The target is an archaeal non-specific serine/threonine protein kinase, or possibly one domain of it: MKRVLKIGAEAEVYITKFLGYDVVVKRRLSKPYRIPEVDKMIREQRTKRELRIMHTVKLMGVNAPAVIFSDMENGIIVMEFVRGISLKEALDEKKPKEQVLKFLKRIGELVGILHKNDIIHGDLTPANIIIDDDTKDVFFIDFGLSEVSRELRLKAIDIHVFKESLKTLTDEYETYMLAFIEGYSKTFPRSSEVLKIEHEIEKMGRYVKG

The starting design is a minibinder of 74 residues: MDFDELERKYLELLLKLKEEPKQKTNGSWRDVEEKQEELIEENADDDDDDDDDLFFYLVNSSYLKEIFKPLLEE

Folding the sequences together gives this model.
């Protein structure tokens, strides 16, 4: 039985059964405004890039869904369905603050590992962070916008996106960001440089908006 | 090295999973992932770039495309 989780501009994501177990299928959608051959090449390139990053982050000790199968030429990835609640759900359900603080510190530690290794998540939001039911550890999902970059500004944008998303979900966002920063600083030696850039990005946003 | 043998080993791993008692846990796919890494390490040359190529080869299996095809059409 197919259960749709997300339909975005680039991809459809759904749960189904494969070999009797739940899997997540991500299918990149063709774009009619592109020449067909170019469209297929772009979807294949993005799919290979996503797969490479998912593989690489696990080698550095960062949790991501297991990849089972891919039809790269057609933009399809079949991967583990990570059972658990998202950080967004934990915040919406108002899980105990002490528990959420531990998650935020752990999330910060893992993002620090990603940035230390020049991995930009590219869509770092509470909805893309799962607290695994089995291990109780943090998993990151949806590496569809991820890239490899040494640029500190792109790392700062990862943090800024996370911070802005957190602001929309909870009045406790400042306290949760402090826990995140504690973890981030522990694992990424250049964390303070990135956080300074994030602060500048935030100031520019407030200036433009008012 | 025999790439057909590598692909067959991965398929056999997945078919063993089909025969196991079903669980509502993440452990089965993570066991598969561990075996993927073992297959990659056993067949990689000294060049680190071979690890990425072998990973892509394993997950882009011709046999799995045929098995998966009906699920994609539902």
């Amino acid at each position: 039985m197919k259960r749709v989780l997300k339909i975005g501009a680039e991809a459809e994501v759904y749960i189904t059964k494969f070999l009797g177990y739940d899997v997540v299928v991500k299918r990149r959608l063709s774009k009619p405004y592109r020449i067909p051959e170019v469209d297929k090449m772009i979807r294949e390139q993005r799919t290979k890039r996503e797969l490479r990053i998912m593989h690489t982050v696990k080698l550095m000790g960062v949790n991501a869904p297991a990849v089972i199968f891919s039809d790269m030429e057609n933009g399809i990835i079949v991967m583990e369905f990570v059972r658990g609640i998202s950080l967004k759900e934990a915040l919406d359900e108002k899980k105990p603050k002490e528990q959420v603080l531990k998650f935020l510190k752990r999330i910060g530690e893992l993002v620090g590992i990603l940035h230390k290794n020049d991995i930009i998540h590219g869509d770092l939001t509470p909805a893309n962070i799962i607290i695994d039911d089995d291990t109780k550890d943090v998993f990151f999902i949806d590496f569809g916008l991820s890239e490899v970059s040494r640029e500190l500004r792109l790392k700062a944008i990862d943090i800024h996106v996370f911070k802005e998303s957190l602001k929309t979900l909870t009045d406790e966002y400042e306290t949760y960001m402090l826990a995140f920063i504690e973890g981030y600083s522990k694992t990424f030696p250049r964390s303070s440089e990135v956080l300074k850039i994030e602060h500048e990005i935030e100031k520019m946003g407030r200036y433009v908006k008012g | 090295m025999d790439f057909d043998e590598l692909e067959r080993k991965y398929l056999e791993l997945l078919l063993k999973l089909k025969e196991e008692p079903k669980q509502k846990t993440n452990g089965s796919w993570r066991d598969v992932e561990e075996k993927q890494e073992e297959l990659i390490e056993e067949n990689a040359d000294d060049d680190d770039d071979d690890d990425d190529d072998l990973f892509f080869y394993l997950v882009n299996s011709s046999y799995l495309k045929e098995i998966f095809k009906p699920l994609l059409e539902e």

The site centres on a hydrophobic stretch of target strands bearing Phe18, Tyr21, Ile68 and Phe69. It also takes in a largely basic helix, with Lys48, Arg52, His55 and Lys58, and the acidic residues Asp71, Glu80 and Asp132. All structures and effects on binding described here come from computation, not experiment. Each design is made from, and compared with, the best one so far, called the reference, which is initially the starting design.

The first design changes binder Lys18 to Asn and Lys22 to Pro, and its predicted affinity is far lower. In the reference, Lys18 in helix 1 rests against target Leu19, and Lys22 in the following loop against target Gly20. The variant cannot be placed reliably, so a loss of packing or a loop stiffened by proline can only be conjectured.

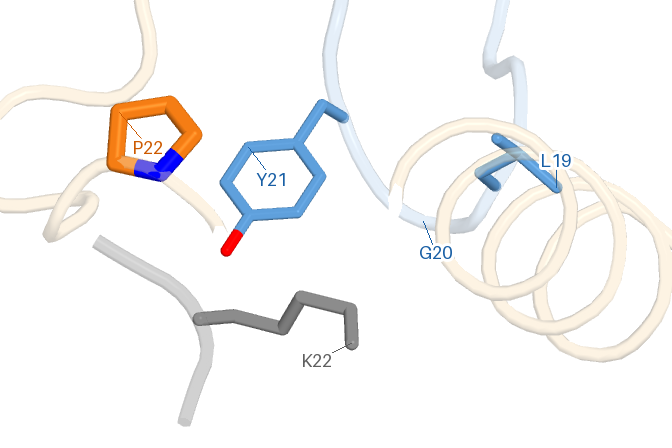
Binder Lys22 to Pro, overlaid on the reference pose near target Leu19, Gly20 and Tyr21, with the old side chain gray, the new one orange and target residues blue. Throughout, dashed lines are the polar contacts of just the one model drawn; the discussion ignores those that don't recur across predictions.

Changing Phe56 to His, Leu64 to Ile and Phe68 to His has a strongly negative predicted effect. Phe56 in binder helix 3 ordinarily lies against target Lys48, Leu51, Arg52 and Met72, while Leu64 and Phe68 in helix 4 share target Phe69. No dependable complex emerges, perhaps because histidine is too polar to replace phenylalanine on these surfaces.

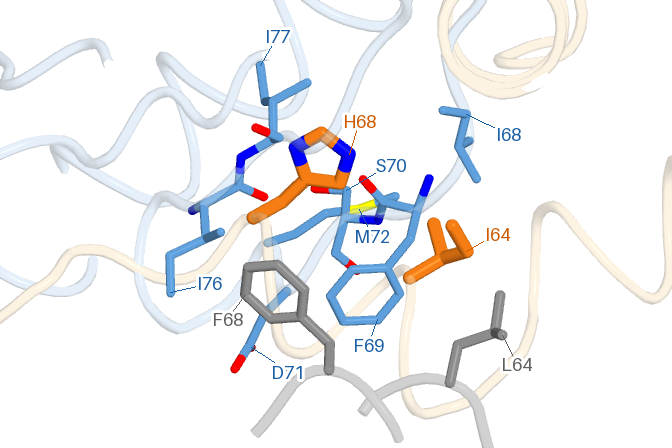
Binder Phe68 to His and Leu64 to Ile, superposed on the reference pose beside target Ile68, Phe69 and Ile76.

With Tyr10 to Phe and Leu17 to Phe, both in helix 1, predicted affinity is lower. Phe17 still meets target Tyr21, but Phe10 lacks the hydroxyl that hydrogen bonds to the backbone of target Ile68. Binder Gln36 also loses its bond to the backbone of target Val67. These missing bonds offer the likeliest explanation, although neither substitution is tested alone.

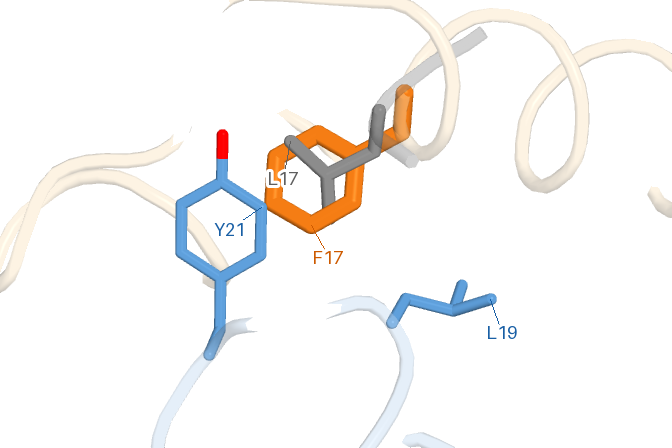
Binder Leu17 to Phe beside target Leu19 and Tyr21.

The design carrying Leu14 to Trp and Trp29 to Leu has much lower predicted affinity. Leu14 only grazes the target, whereas Trp29 in helix 2 sits among target Phe18, Tyr21, Val23, Ile68 and Glu80 and hydrogen bonds to the backbone of Asp22. Leucine can neither cover that area nor donate that bond from its side chain. The variant's position is uncertain, and added bulk at binder position 14 may also contribute.

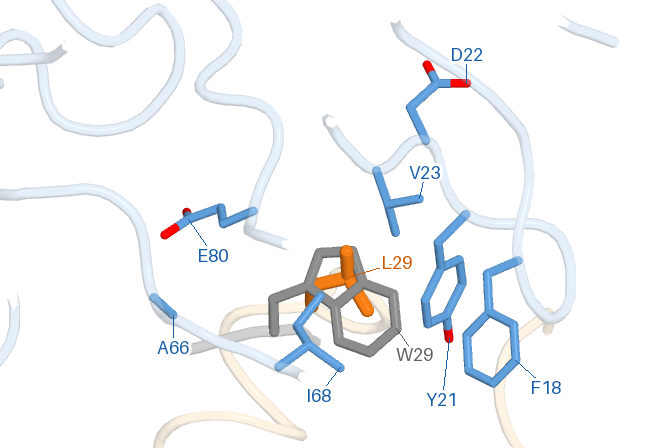
Binder Trp29 to Leu among target Phe18, Tyr21, Asp22, Val23, Ile68 and Glu80.

For Lys22 to Val, Glu37 to Val and Phe68 to Tyr, the predicted effect is sharply negative. Valine cannot reproduce the hydrogen bond from Glu37 in helix 2 to target His55, and Tyr68 would bring a hydroxyl to the nonpolar patch of target Phe18, Phe69 and Val78. Without a trustworthy model of the complex, these possibilities remain unresolved.

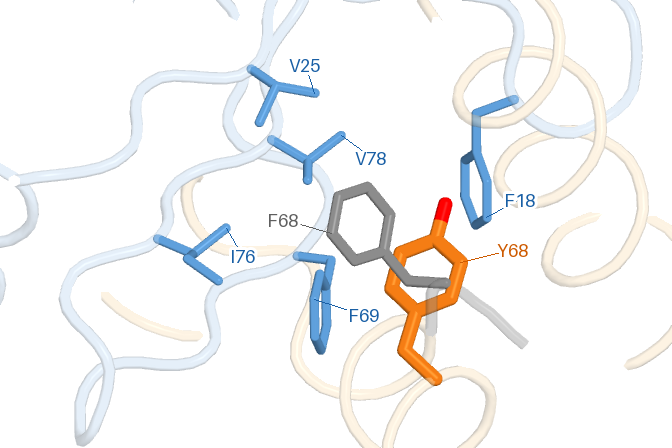
Binder Phe68 to Tyr, overlaid on the reference pose near target Phe18, Phe69 and Val78.

Predicted affinity is far lower when Leu14 to Tyr is paired with Leu64 to Glu. The first enlarges a helix 1 residue that skims target Leu19 and Ile68, and the second replaces a hydrophobic partner of target Phe69 with a carboxylate. Crowding or repulsion from nearby target acids is plausible, but no clear binding mode is found.

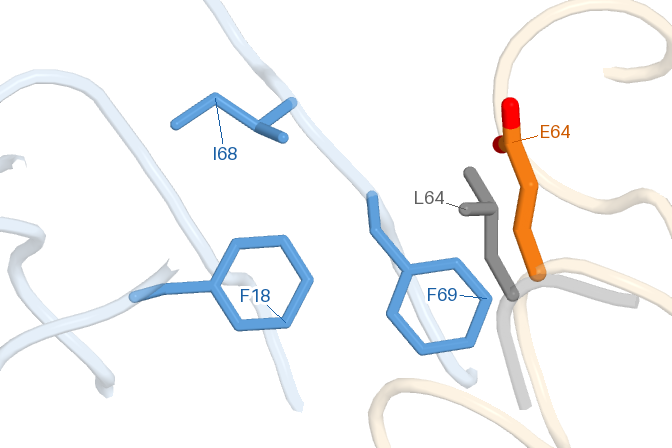
Binder Leu64 to Glu with target Phe18, Ile68 and Phe69.

Combining Lys22 to Gln, Asn60 to Tyr and Lys65 to Trp gives a large negative predicted effect. In the reference, Asn60 in helix 3 touches target Met72, and Lys65 in helix 4 lies along target Phe69 and Asp71 while pairing with Glu73. The variant has no settled placement, possibly because it gives up that salt bridge and must accommodate two bulky rings.

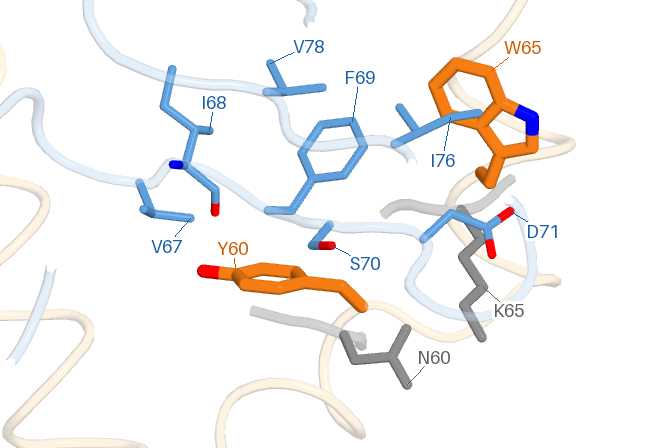
Binder Asn60 to Tyr and Lys65 to Trp near target Phe69, Ser70 and Asp71.

Gln36 to Leu together with Leu64 to Lys leaves predicted affinity essentially unchanged. Leu36 forfeits the hydrogen bond to the backbone of target Val67, and binder Asn26 and Leu72 each lose a backbone hydrogen bond. Lys64 exchanges contact with target Phe69 for a salt bridge to Glu73, which may offset those losses. The substitutions are not kept.

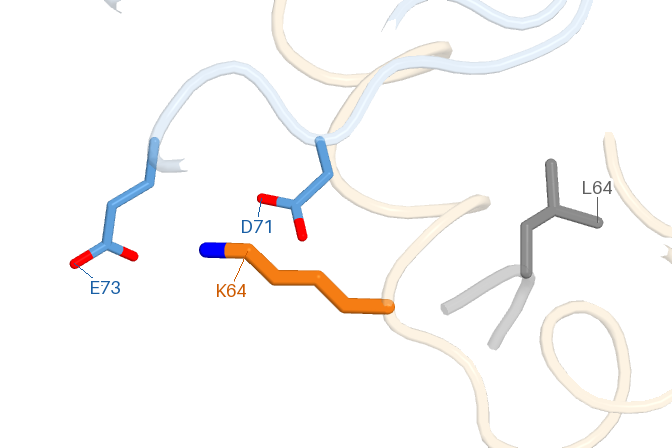
Binder Leu64 to Lys near target Asp71 and Glu73, with the reference binder laid onto the new pose.

The predicted effect of Glu37 to Leu, Phe55 to Leu and Leu64 to Tyr is strongly negative. Phe55 in helix 3 normally covers target Leu51, His55 and Val67, and Glu37 bonds to that same histidine. Altering both partners of target His55 may undermine this side of the interface, though the modelled complex is too uncertain to confirm it.

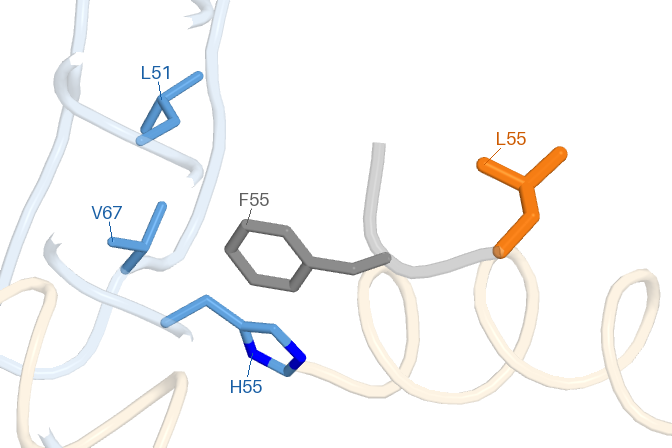
Binder Phe55 to Leu, superposed on the reference pose against target Leu51, His55 and Val67.

A design with Leu17 to Lys and Lys65 to Asn has far lower predicted affinity. It puts a charge where leucine meets the ring of target Tyr21, and removes the charge that pairs with target Glu73. Either could be costly, and there is no reliable structure to distinguish them.

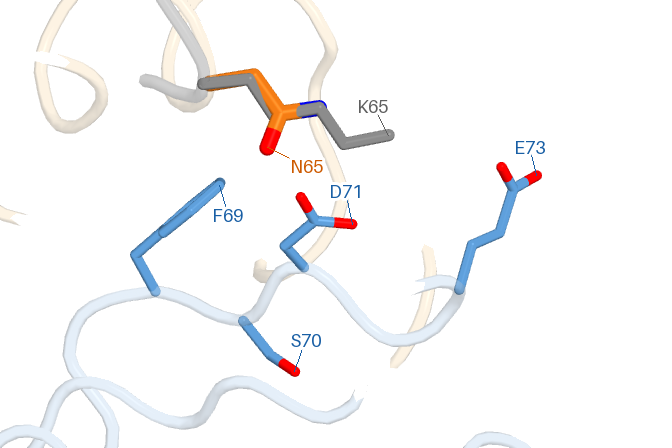
Binder Lys65 to Asn beside target Phe69, Ser70, Asp71 and Glu73.

When Arg30 to Gly, Phe56 to Gln and Ser61 to Leu are introduced, the predicted effect is severely negative. Arg30 in helix 2 forms salt bridges with target Glu80 and Asp132 and leans on Phe139. Glycine offers none of this and may loosen the helix, while Gln56 removes a ring from the target's basic helix. Ser61, in a binder loop, has little contact to lose. The variant finds no convincing placement, and the starting design remains the reference.

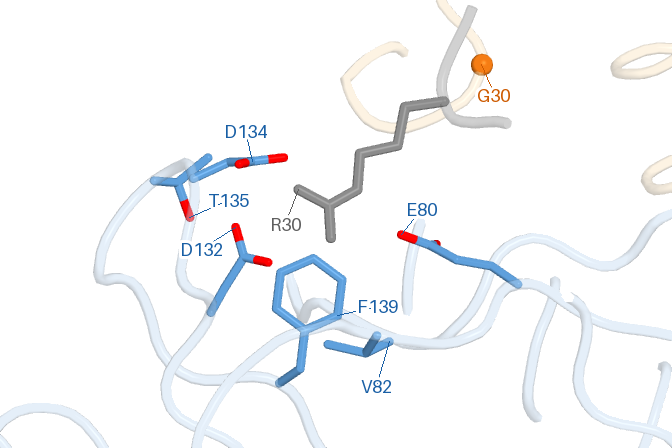
Binder Arg30 to Gly, overlaid on the reference pose near target Glu80, Asp132 and Phe139.

With Lys22 to Gly and Asn60 to Asp, predicted affinity is higher, and this design becomes the reference. Asp60 keeps the contact with target Met72 and adds hydrogen bonds to its backbone and to Ser70, which may outweigh the like charge of nearby target Asp71. Binder Lys65 now pairs with that aspartate. Gly22 makes no lasting contact, but its loop rearranges: binder Lys24 bonds to the backbone of target Leu19, and binder Asn26 trades its earlier hydrogen bonds for the backbone of target Phe81. Either substitution could therefore contribute.

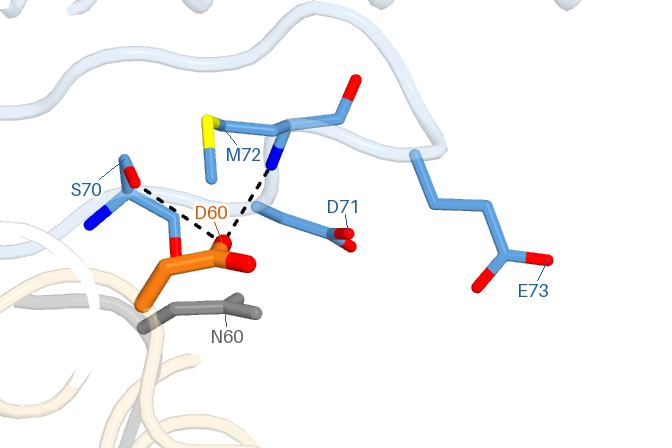
Binder Asn60 to Asp with target Ser70, Asp71 and Met72.

On this background, Gly27 to Phe, Trp29 to Leu and Lys65 to Arg have a large negative predicted effect. Leu29 retains target Tyr21 and Ile68 but loses Phe18, Val23, Glu80 and the bond to Asp22. The binder shifts, and its Lys24 disengages. Since Arg65 preserves the salt bridge to target Asp71 and Phe27 gains a backbone bond to target Tyr21, the missing indole is the most likely cause.

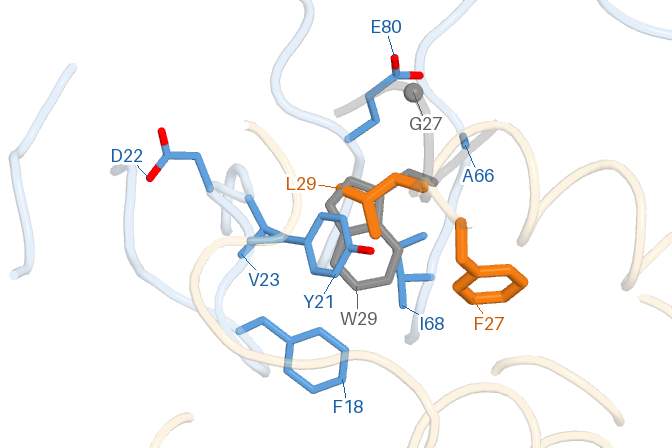
Binder Trp29 to Leu and Gly27 to Phe among target Phe18, Tyr21, Asp22 and Ile68.

Leu64 to Val, Phe68 to Val and Leu71 to Tyr, all in helix 4, have a positive predicted effect and are carried forward. Position 64 has no persistent contact before or after, and the smaller Val68 still reaches target Phe18 and Phe69. Tyr71 keeps leucine's contact with target Phe18 and extends to Leu19, with which it also forms a hydrogen bond between backbones. Binder Leu17 and Lys65 gain hydrogen bonds to target Tyr21 and Ser70, respectively. Shrinking one side chain while enlarging another may let the helix seat more closely.

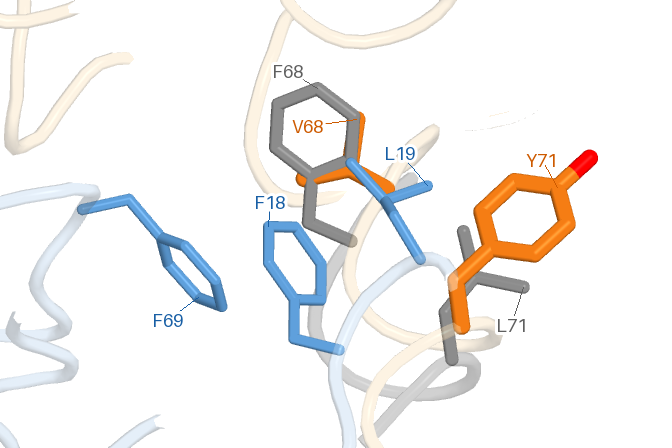
Binder Leu71 to Tyr and Phe68 to Val against target Phe18, Leu19 and Phe69.

The predicted effect of Glu33 to Tyr, Phe56 to Glu and Glu74 to Val is about neutral, so the reference stands. Tyr33 in helix 2 still touches target Lys58 but loses the salt bridge. Conversely, Glu56 gives up target Leu51 and Met72 while forming salt bridges with Lys48 and Arg52. The binder's terminal residue remains peripheral. Gains and losses along the basic helix appear to cancel.

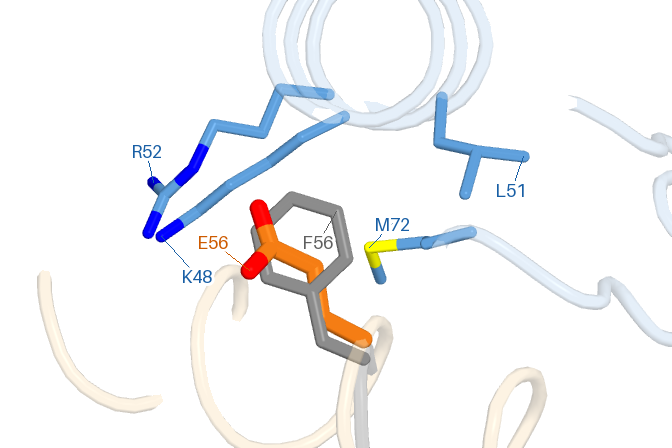
Binder Phe56 to Glu beside target Lys48, Leu51, Arg52 and Met72.

Pairing Trp29 to Leu with Lys65 to Arg makes predicted affinity much lower, and the complex is no longer well defined. Arginine retains the charge with which Lys65 engages target Asp71, whereas leucine lacks the broad ring that spans target Phe18, Tyr21 and their neighbours. Leu29 has now accompanied a large predicted loss in three combinations, which strengthens the inference that the tryptophan matters.

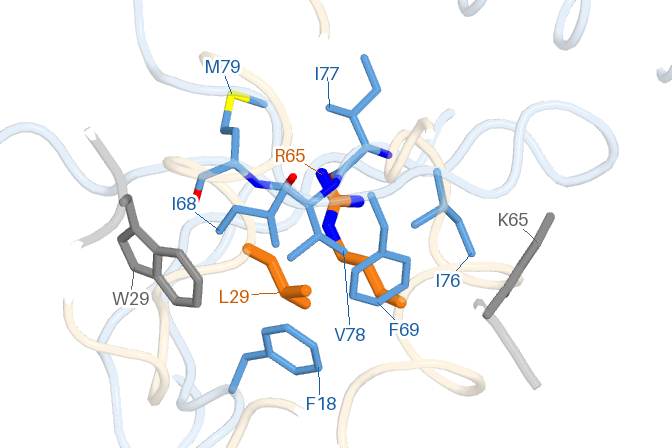
Binder Trp29 to Leu and Lys65 to Arg, superposed on the reference pose with target Phe18, Ile68 and Phe69.

Gly27 to Phe, Glu37 to Phe and Lys65 to Arg give higher predicted affinity and a new reference. Phe27 reaches from the loop to target Tyr21, where glycine makes no stable contact. Phe37 replaces a hydrogen bond to target His55 with packing across His55, Lys58 and Leu59, and binder Asp51 now bonds to the histidine. Arg65 reproduces the lysine's contacts, so the added aromatic surface probably accounts for the gain, despite contacts lost by binder Lys24. Phe27 and Arg65 are thus tolerated alongside Trp29, further implicating Leu29 in the earlier losses.

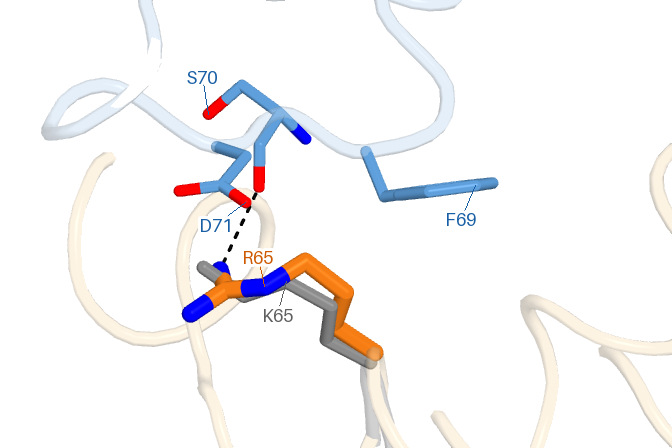
Binder Lys65 to Arg beside target Phe69, Ser70 and Asp71.

Predicted affinity hardly changes with Gln23 to Asn, Val59 to Ile and Glu74 to Asn. Ile59 in helix 3 keeps valine's contact with target Val67 and its backbone pairing with Ser70, and also reaches Leu51. Asn74 settles against target Lys2, while binder position 23 stays disengaged. The extra contacts bring no evident benefit, and the substitutions are not retained.

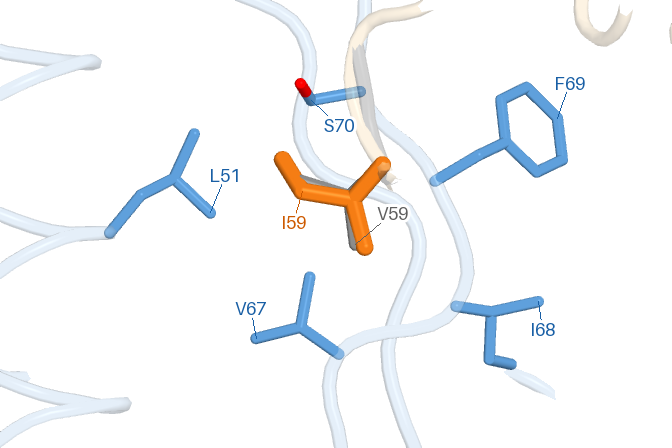
Binder Val59 to Ile near target Leu51, Val67 and Ser70.

The best design overall carries Lys22 to Gly, Gly27 to Phe, Glu37 to Phe, Asn60 to Asp, Leu64 to Val, Lys65 to Arg, Phe68 to Val and Leu71 to Tyr. Its interface is modelled with confidence, and its predicted affinity is far higher than that of the starting design. Its sequence is: MDFDELERKYLELLLKLKEEPGQKTNFSWRDVEEKQFELIEENADDDDDDDDDLFFYLVDSSYVREIVKPYLEE

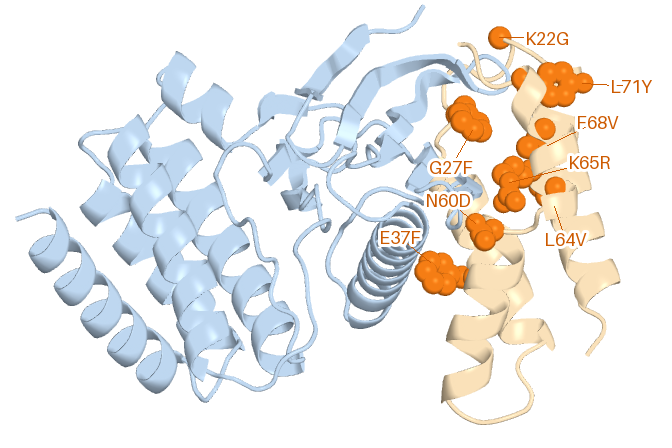
The whole final complex, with the target pale blue, the binder pale orange and side chains that differ from the start as orange spheres.

The predictions favor a binder that covers the target's hydrophobic strands and hydrogen bonds to their exposed backbone. The best-supported preference is tryptophan at binder position 29. Around it, the favored design has Tyr10 bonding to target Ile68, Leu17 and Phe27 against target Tyr21, and Tyr71 over target Phe18 and Leu19. Binder position 68 appears to need a nonpolar side chain, though not necessarily a large one. Against the target's basic helix, the predictions favor phenylalanine at binder positions 37 and 55 and accept phenylalanine or glutamate at 56. The preferred polar partners are binder Arg30 for target Glu80 and Asp132, binder Asp60 for target Ser70 and the adjoining backbone, and lysine or arginine at binder position 65 for target Asp71.

The same predictions argue against leucine at binder position 29, polar rings at 68, removal of the Tyr10 hydroxyl and loss of positive charge at 30 or 65. Because every design changes several residues at once, each of these preferences is an inference from combined substitutions.